Mutating a minibinder against a bacterial toxin glutamine deamidase domain

The target, from a bacterial protein containing a toxin glutamine deamidase domain: MRVSGGSVASGAPGSALAAAAAGSNPTGSVINCGNIIDAVVARLDGSDLNATATAEGDGTFNEIEQRLGTSLEWGQSLDEAYSQVQARGPGTMAVVGIAYSGGTASHVVIIANDRGTVGIVEGQDWGPGQGAGVIRDPAAANARYNSDGGSDIGIGIIPPRG

The starting binder, a helical protein of 90 residues: RSLEEEFDEFIKFIKKALEEIAKKNPEELEQFIAQMQNMFDSLKKRVEEMDDDDDEEYVKEMKEILEKFKPFLEELKEKHKKLLEEQGSE

The site is mostly loops. The binder's first helix lies along target Gly28 to Ile31 and Trp126 to Pro128, its second runs past Tyr100, Ala105, Gln130 and Arg144, and its third touches Pro128. All the structures and binding outcomes here are computed, and none has been measured. Each candidate is made from the running best, and mutations always name binder residues.

We begin with Ser42Ala. The serine hydrogen-bonds to target Gln130 and rests against Arg144. So, the variant versus the running best: it is predicted to bind more weakly. The model cannot place it reliably, but the lost hydroxyl is a plausible cause. We keep the serine.

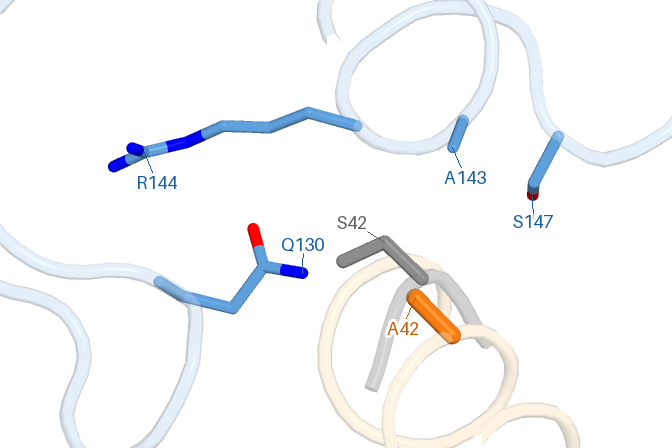
Ser42Ala near target Gln130 and Arg144, with the old side chain gray, the new one orange and target residues blue. Throughout, dashed lines are the polar contacts of just the one model drawn; only those that persist from model to model count as bonds in the text.

Next is Gln35Leu/Asp41Lys. Gln35 only grazes target Val30, Ala105 and Ser106, and Asp41 grazes Ser147. Following these mutations, the target is predicted to be bound far better. Lys41 forms a salt bridge with target Asp148, while Leu35 sits lightly among its old neighbours and Tyr100. Reversing a charge near an aspartate and putting leucine in a largely nonpolar spot both make sense, though we cannot divide the credit. This becomes the running best.

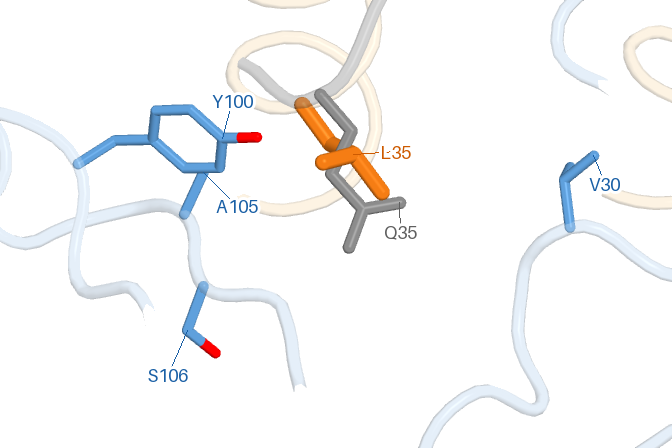
Gln35Leu among target Val30, Tyr100, Ala105 and Ser106.

Now take Phe13Tyr/Ala34Arg. Phe13 lies against target Gly28, and Ala34 against Thr104. Predicted binding after this pair is far worse than that of the running best. No dependable pose emerges. Arginine may be too large for the alanine's place, but the tyrosine could also be responsible, and we take neither forward.

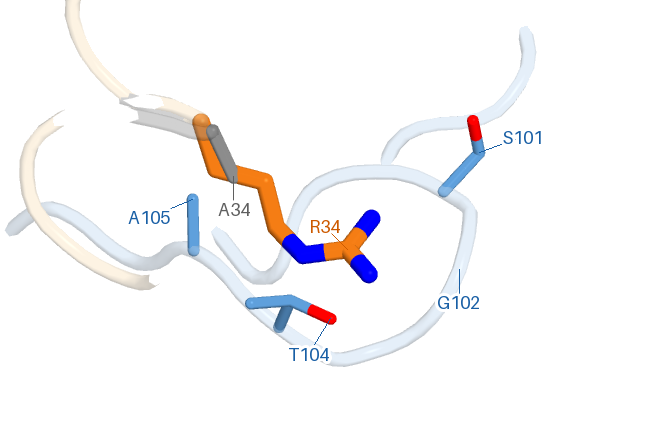
Ala34Arg near target Thr104 and Ala105, overlaid on the earlier design's pose.

The next candidate is Arg46Leu, at a residue that leans on target Gly129. Given this mutation, the model expects greatly diminished binding. It finds no convincing placement, and the arginine's modest contact does not explain so large a drop. Arg46 stays.

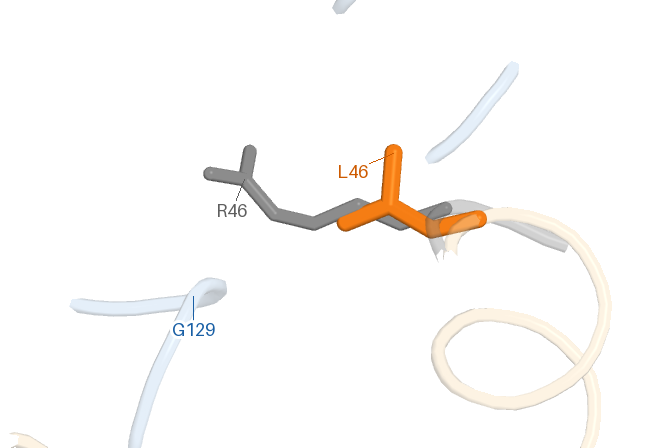
Arg46Leu beside target Gly129, overlaid on the earlier design's pose.

With Asn38His, we change a residue that rests on target Tyr100. The model says this strengthens the interface. Histidine keeps that contact, reaches Ser101 and hydrogen-bonds to its backbone. Its ring probably helps by combining a flat packing surface with polar nitrogens. Nearby, binder Leu35 settles against Tyr100, and Ser42 trades its bond to Gln130 for one to the Arg144 backbone. We carry His38 forward.

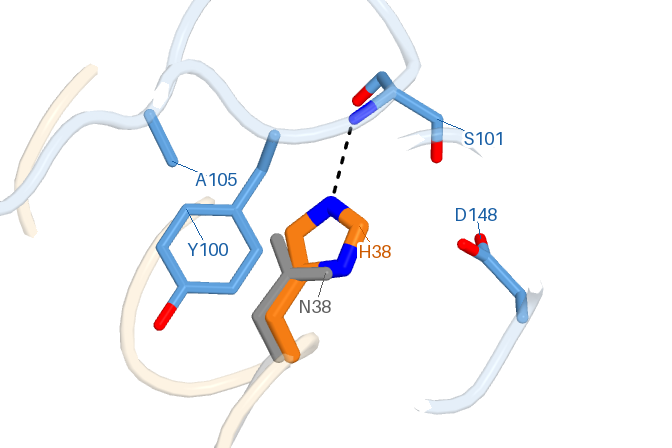
Asn38His beside target Tyr100 and Ser101.

Ala34Gly removes a methyl group that sits against target Thr104 and Ala105. So, this variant versus the running best: weaker predicted binding. Glycine hardly reaches either residue, and it also tends to destabilize helices. Either effect could account for the loss, and we keep alanine.

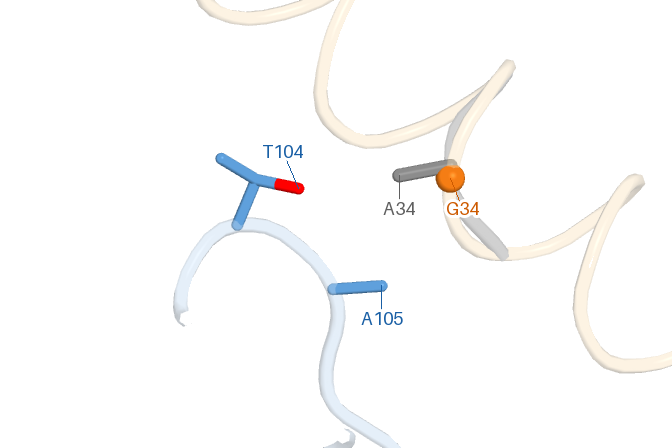
Ala34Gly beside target Thr104 and Ala105.

In Leu3Tyr/Glu6Arg, both original residues touch target Pro128. Following these mutations, the target is expected to be bound far worse. Yet both replacements still touch the proline, and Arg6 gains a salt bridge with target Asp125. Farther along, binder Glu20 loses contact with target Glu56. These contacts do not explain the result, but they show that a new salt bridge is no guarantee of improvement. The pair is dropped.

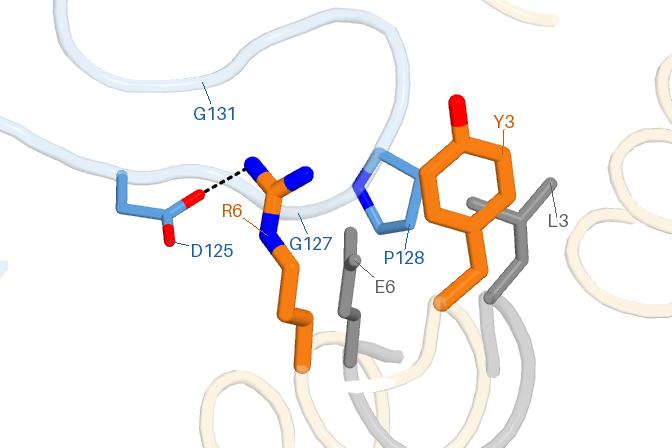
Leu3Tyr/Glu6Arg near target Asp125 and Pro128.

Then comes Met39Gln. The methionine lies against target Trp126, with a backbone hydrogen bond to Gln130. Modelled binding after this mutation is far worse than that of the running best. Glutamine keeps both interactions, although contacts elsewhere slip, including binder Ala17 with target Ile31. A polar amide is probably a poor substitute for methionine's hydrophobic side chain beside the tryptophan. Met39 stays.

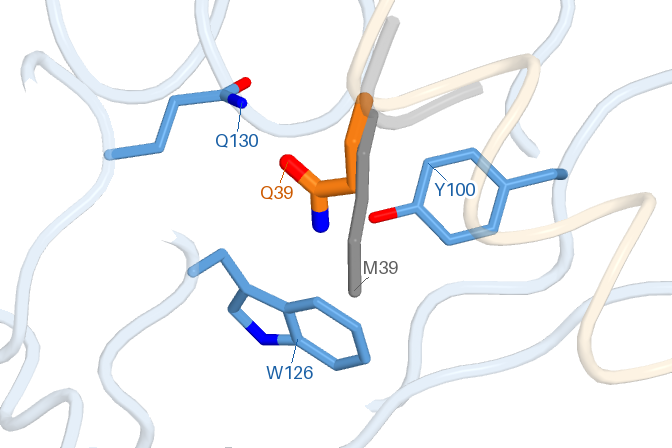
Met39Gln near target Tyr100, Trp126 and Gln130.

His38Ser replaces the ring that contacts target Tyr100 and bonds to the Ser101 backbone. Given this mutation, the model expects sharply diminished binding. There is no trustworthy pose to inspect, but serine is presumably too short to do either job. We keep histidine.

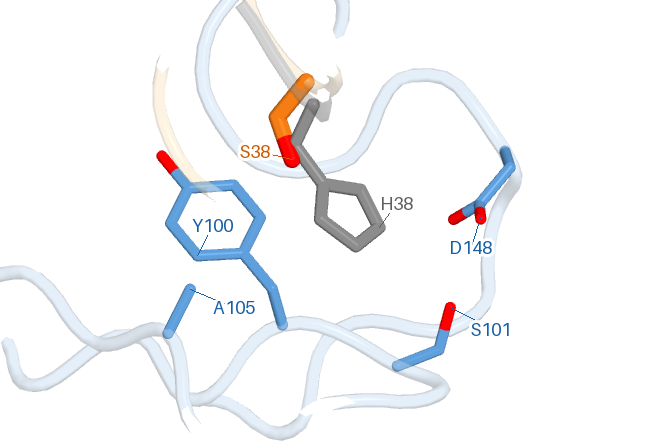
His38Ser near target Tyr100 and Ser101.

His38Thr/Met39Ile changes that same histidine together with the methionine on target Trp126. The model says the pair greatly weakens the interface. Again the placement is uncertain. Both replacements are shorter and branch close to the backbone, so they may lack reach, though we cannot blame either alone. Neither is kept.

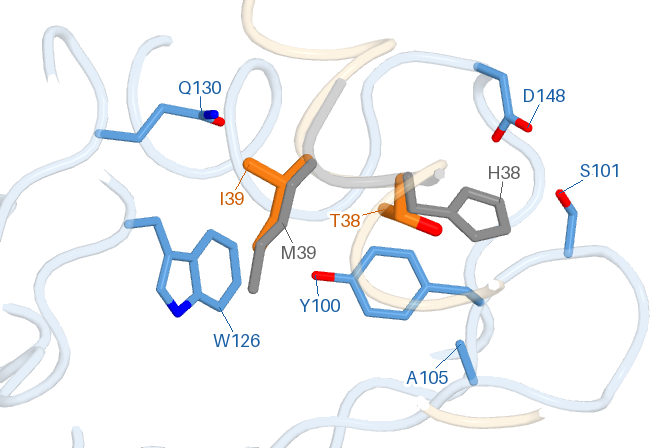
His38Thr/Met39Ile near target Tyr100, Ser101 and Trp126, overlaid on the earlier design's pose.

Back on the first helix, we have Phe10Arg/Phe13Arg. Phe10 covers target Trp126 and Gly127, and Phe13 touches Gly28. So, the double variant versus the running best: it is predicted to bind more weakly. Arg10 keeps the old contacts and hydrogen-bonds to the backbones of Gly28 and Asp125, while Arg13 finds no lasting partner. The new bonds may not repay the loss of aromatic packing. The running best stands.

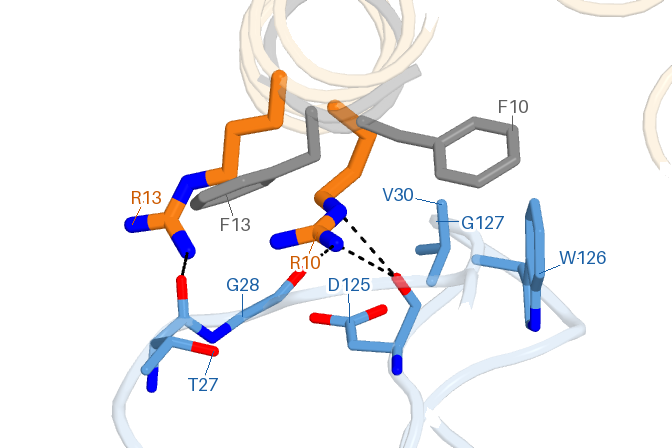
Phe10Arg/Phe13Arg near target Gly28, Asp125 and Trp126.

Now consider Phe13Arg alone, again replacing the ring on target Gly28. Following this mutation, the target is predicted to be bound better. Arg13 now hydrogen-bonds to the backbones of Gly28 and Asp125 and forms a salt bridge with Asp125, a good match for its positive, hydrogen-donating tip. The comparison points to Phe10Arg as the liability in the previous pair, perhaps because Arg10 took these same partners. We carry Arg13 forward.

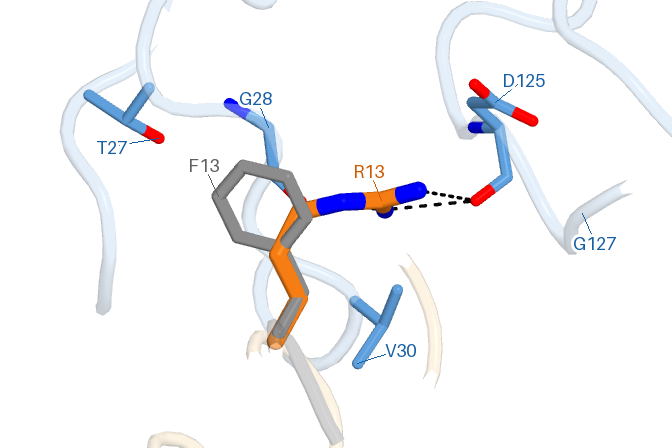
Phe13Arg beside target Gly28 and Asp125.

Phe10Lys changes the ring over target Trp126 and Gly127. Computed binding after this mutation is far worse than that of the running best. Lysine gains a salt bridge and a hydrogen bond with Asp125 but leaves Trp126, and binder Arg13 loses its bonds to the target backbone. As with Arg10, a positive side chain here seems to compete with Arg13 while giving up the ring's packing. Phe10 stays.

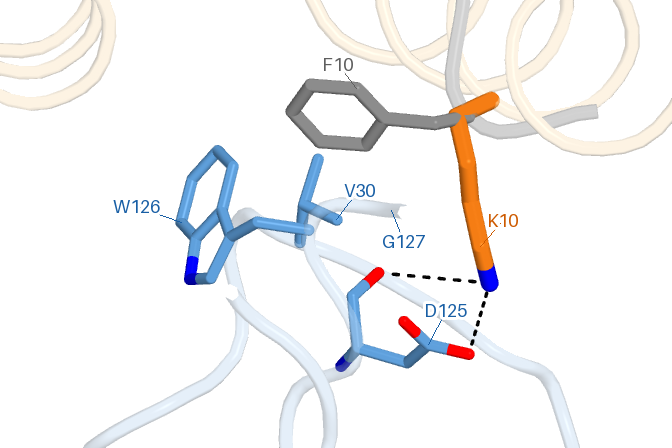
Phe10Lys near target Asp125, Trp126 and Gly127.

Gln31Glu puts a charge on a residue that touches target Thr104. Given this mutation, the model expects essentially unaltered binding. The similarly shaped glutamate keeps that contact, which suggests the amide is not essential, though binder Ile21 loses touch with target Ile31. With no gain, we retain glutamine.

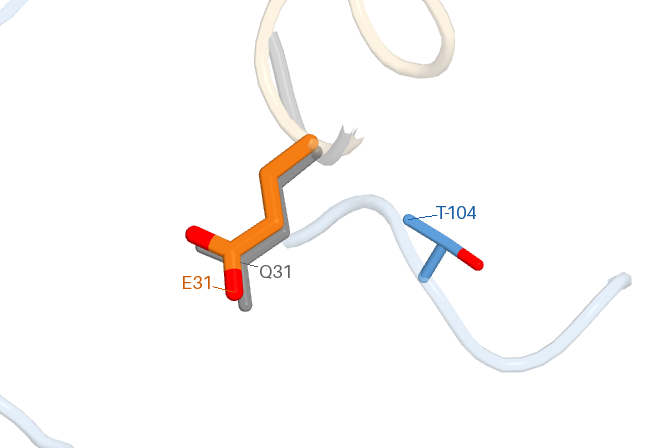
Gln31Glu beside target Thr104.

Glu6Ala shortens a side chain lying against target Pro128. The model says this leaves the interface about as strong as before. Alanine still touches the proline, so the glutamate's acidic tip probably contributes little. The running best is unchanged.

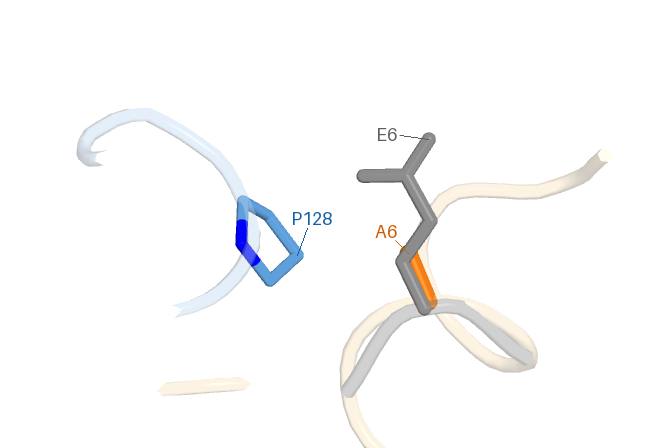
Glu6Ala beside target Pro128.

In Phe10Tyr/Leu43Phe, the original residues contact target Trp126 and Gly127, and Gln130, respectively. So, this variant versus the running best: predicted binding is about the same. Tyr10 preserves the ring's contacts, while Phe43 only brushes Pro128 and Gln130. Binder Ser42 switches its hydrogen bonds from Arg144 and Ser147 to Gln130. This fits a preference for an aromatic residue at position 10, although the two mutations could offset each other. We adopt neither.

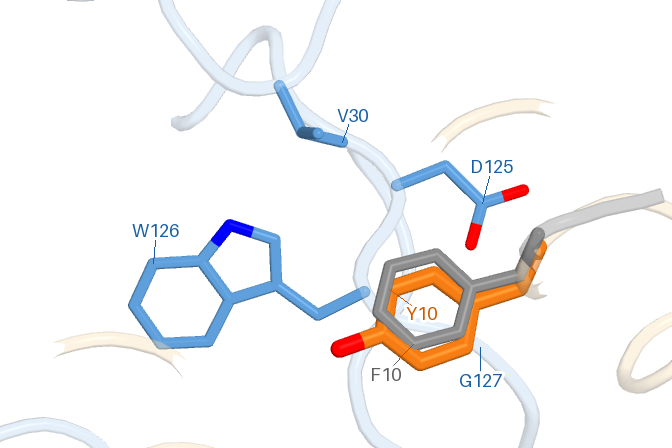
Phe10Tyr near target Trp126 and Gly127.

We return to Arg46Leu, now in a binder carrying His38 and Arg13, where Arg46 touches target Gly129 and hydrogen-bonds to its backbone. Following this mutation, the target is predicted to be bound about as well as by the running best. Leucine loses the bond but keeps the contact, and binder Ser42 again switches to Gln130. The same mutation was very costly earlier, so perhaps the interactions gained since then make Arg46 dispensable. It brings no gain, and arginine stays.

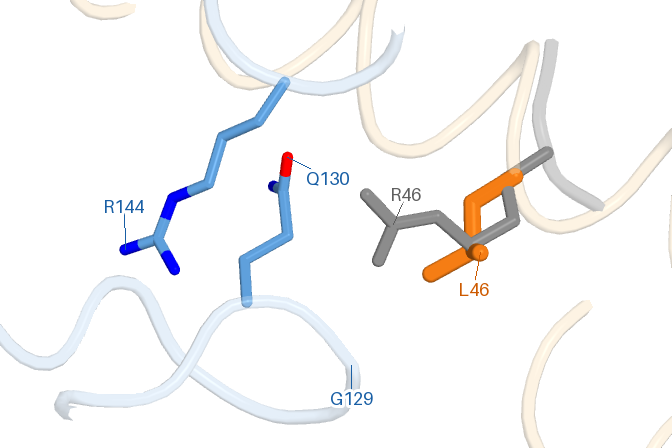
Arg46Leu near target Gly129, Gln130 and Arg144.

The best design overall therefore carries Phe13Arg/Gln35Leu/Asn38His/Asp41Lys. It is predicted to bind far better than the starting binder, and the model is confident in its interface.

Its sequence is: RSLEEEFDEFIKRIKKALEEIAKKNPEELEQFIALMQHMFKSLKKRVEEMDDDDDEEYVKEMKEILEKFKPFLEELKEKHKKLLEEQGSE

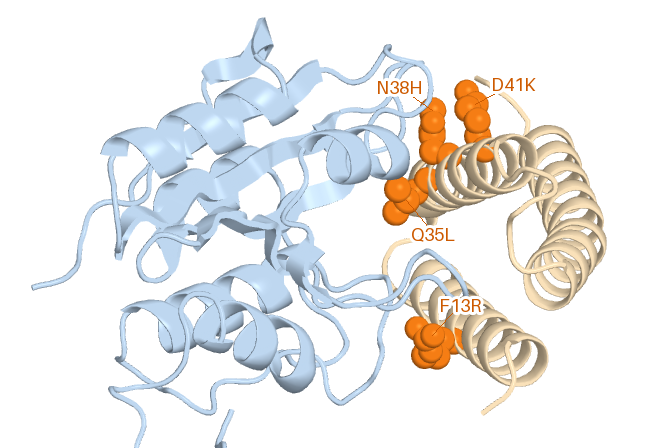
The final complex, with the target pale blue, the binder pale orange and side chains that differ from the start as orange spheres.

What does this target want from a binder? The predictions favor hydrophobic packing on target Trp126, supplied by an aromatic ring at binder position 10 and methionine at 39. Around that, they favor Arg13 facing target Asp125 and the Gly28 backbone, and His38 reaching Tyr100 and Ser101. Leu35 against Tyr100 and Ala105, and Lys41 opposite Asp148, are favored as a pair. Alanine suits position 34, and serine's hydroxyl appears useful at 42.

The predictions argue against a positive charge at position 10, a polar amide at 39, a short side chain at 38, glycine at 34, and the Tyr3/Arg6 and Tyr13/Arg34 combinations. There is some latitude at positions 6 and 31, while tolerance at 46 depends on the rest of the binder. Across these candidates, new polar contacts tend to help when they leave the existing packing and hydrogen bonds largely in place.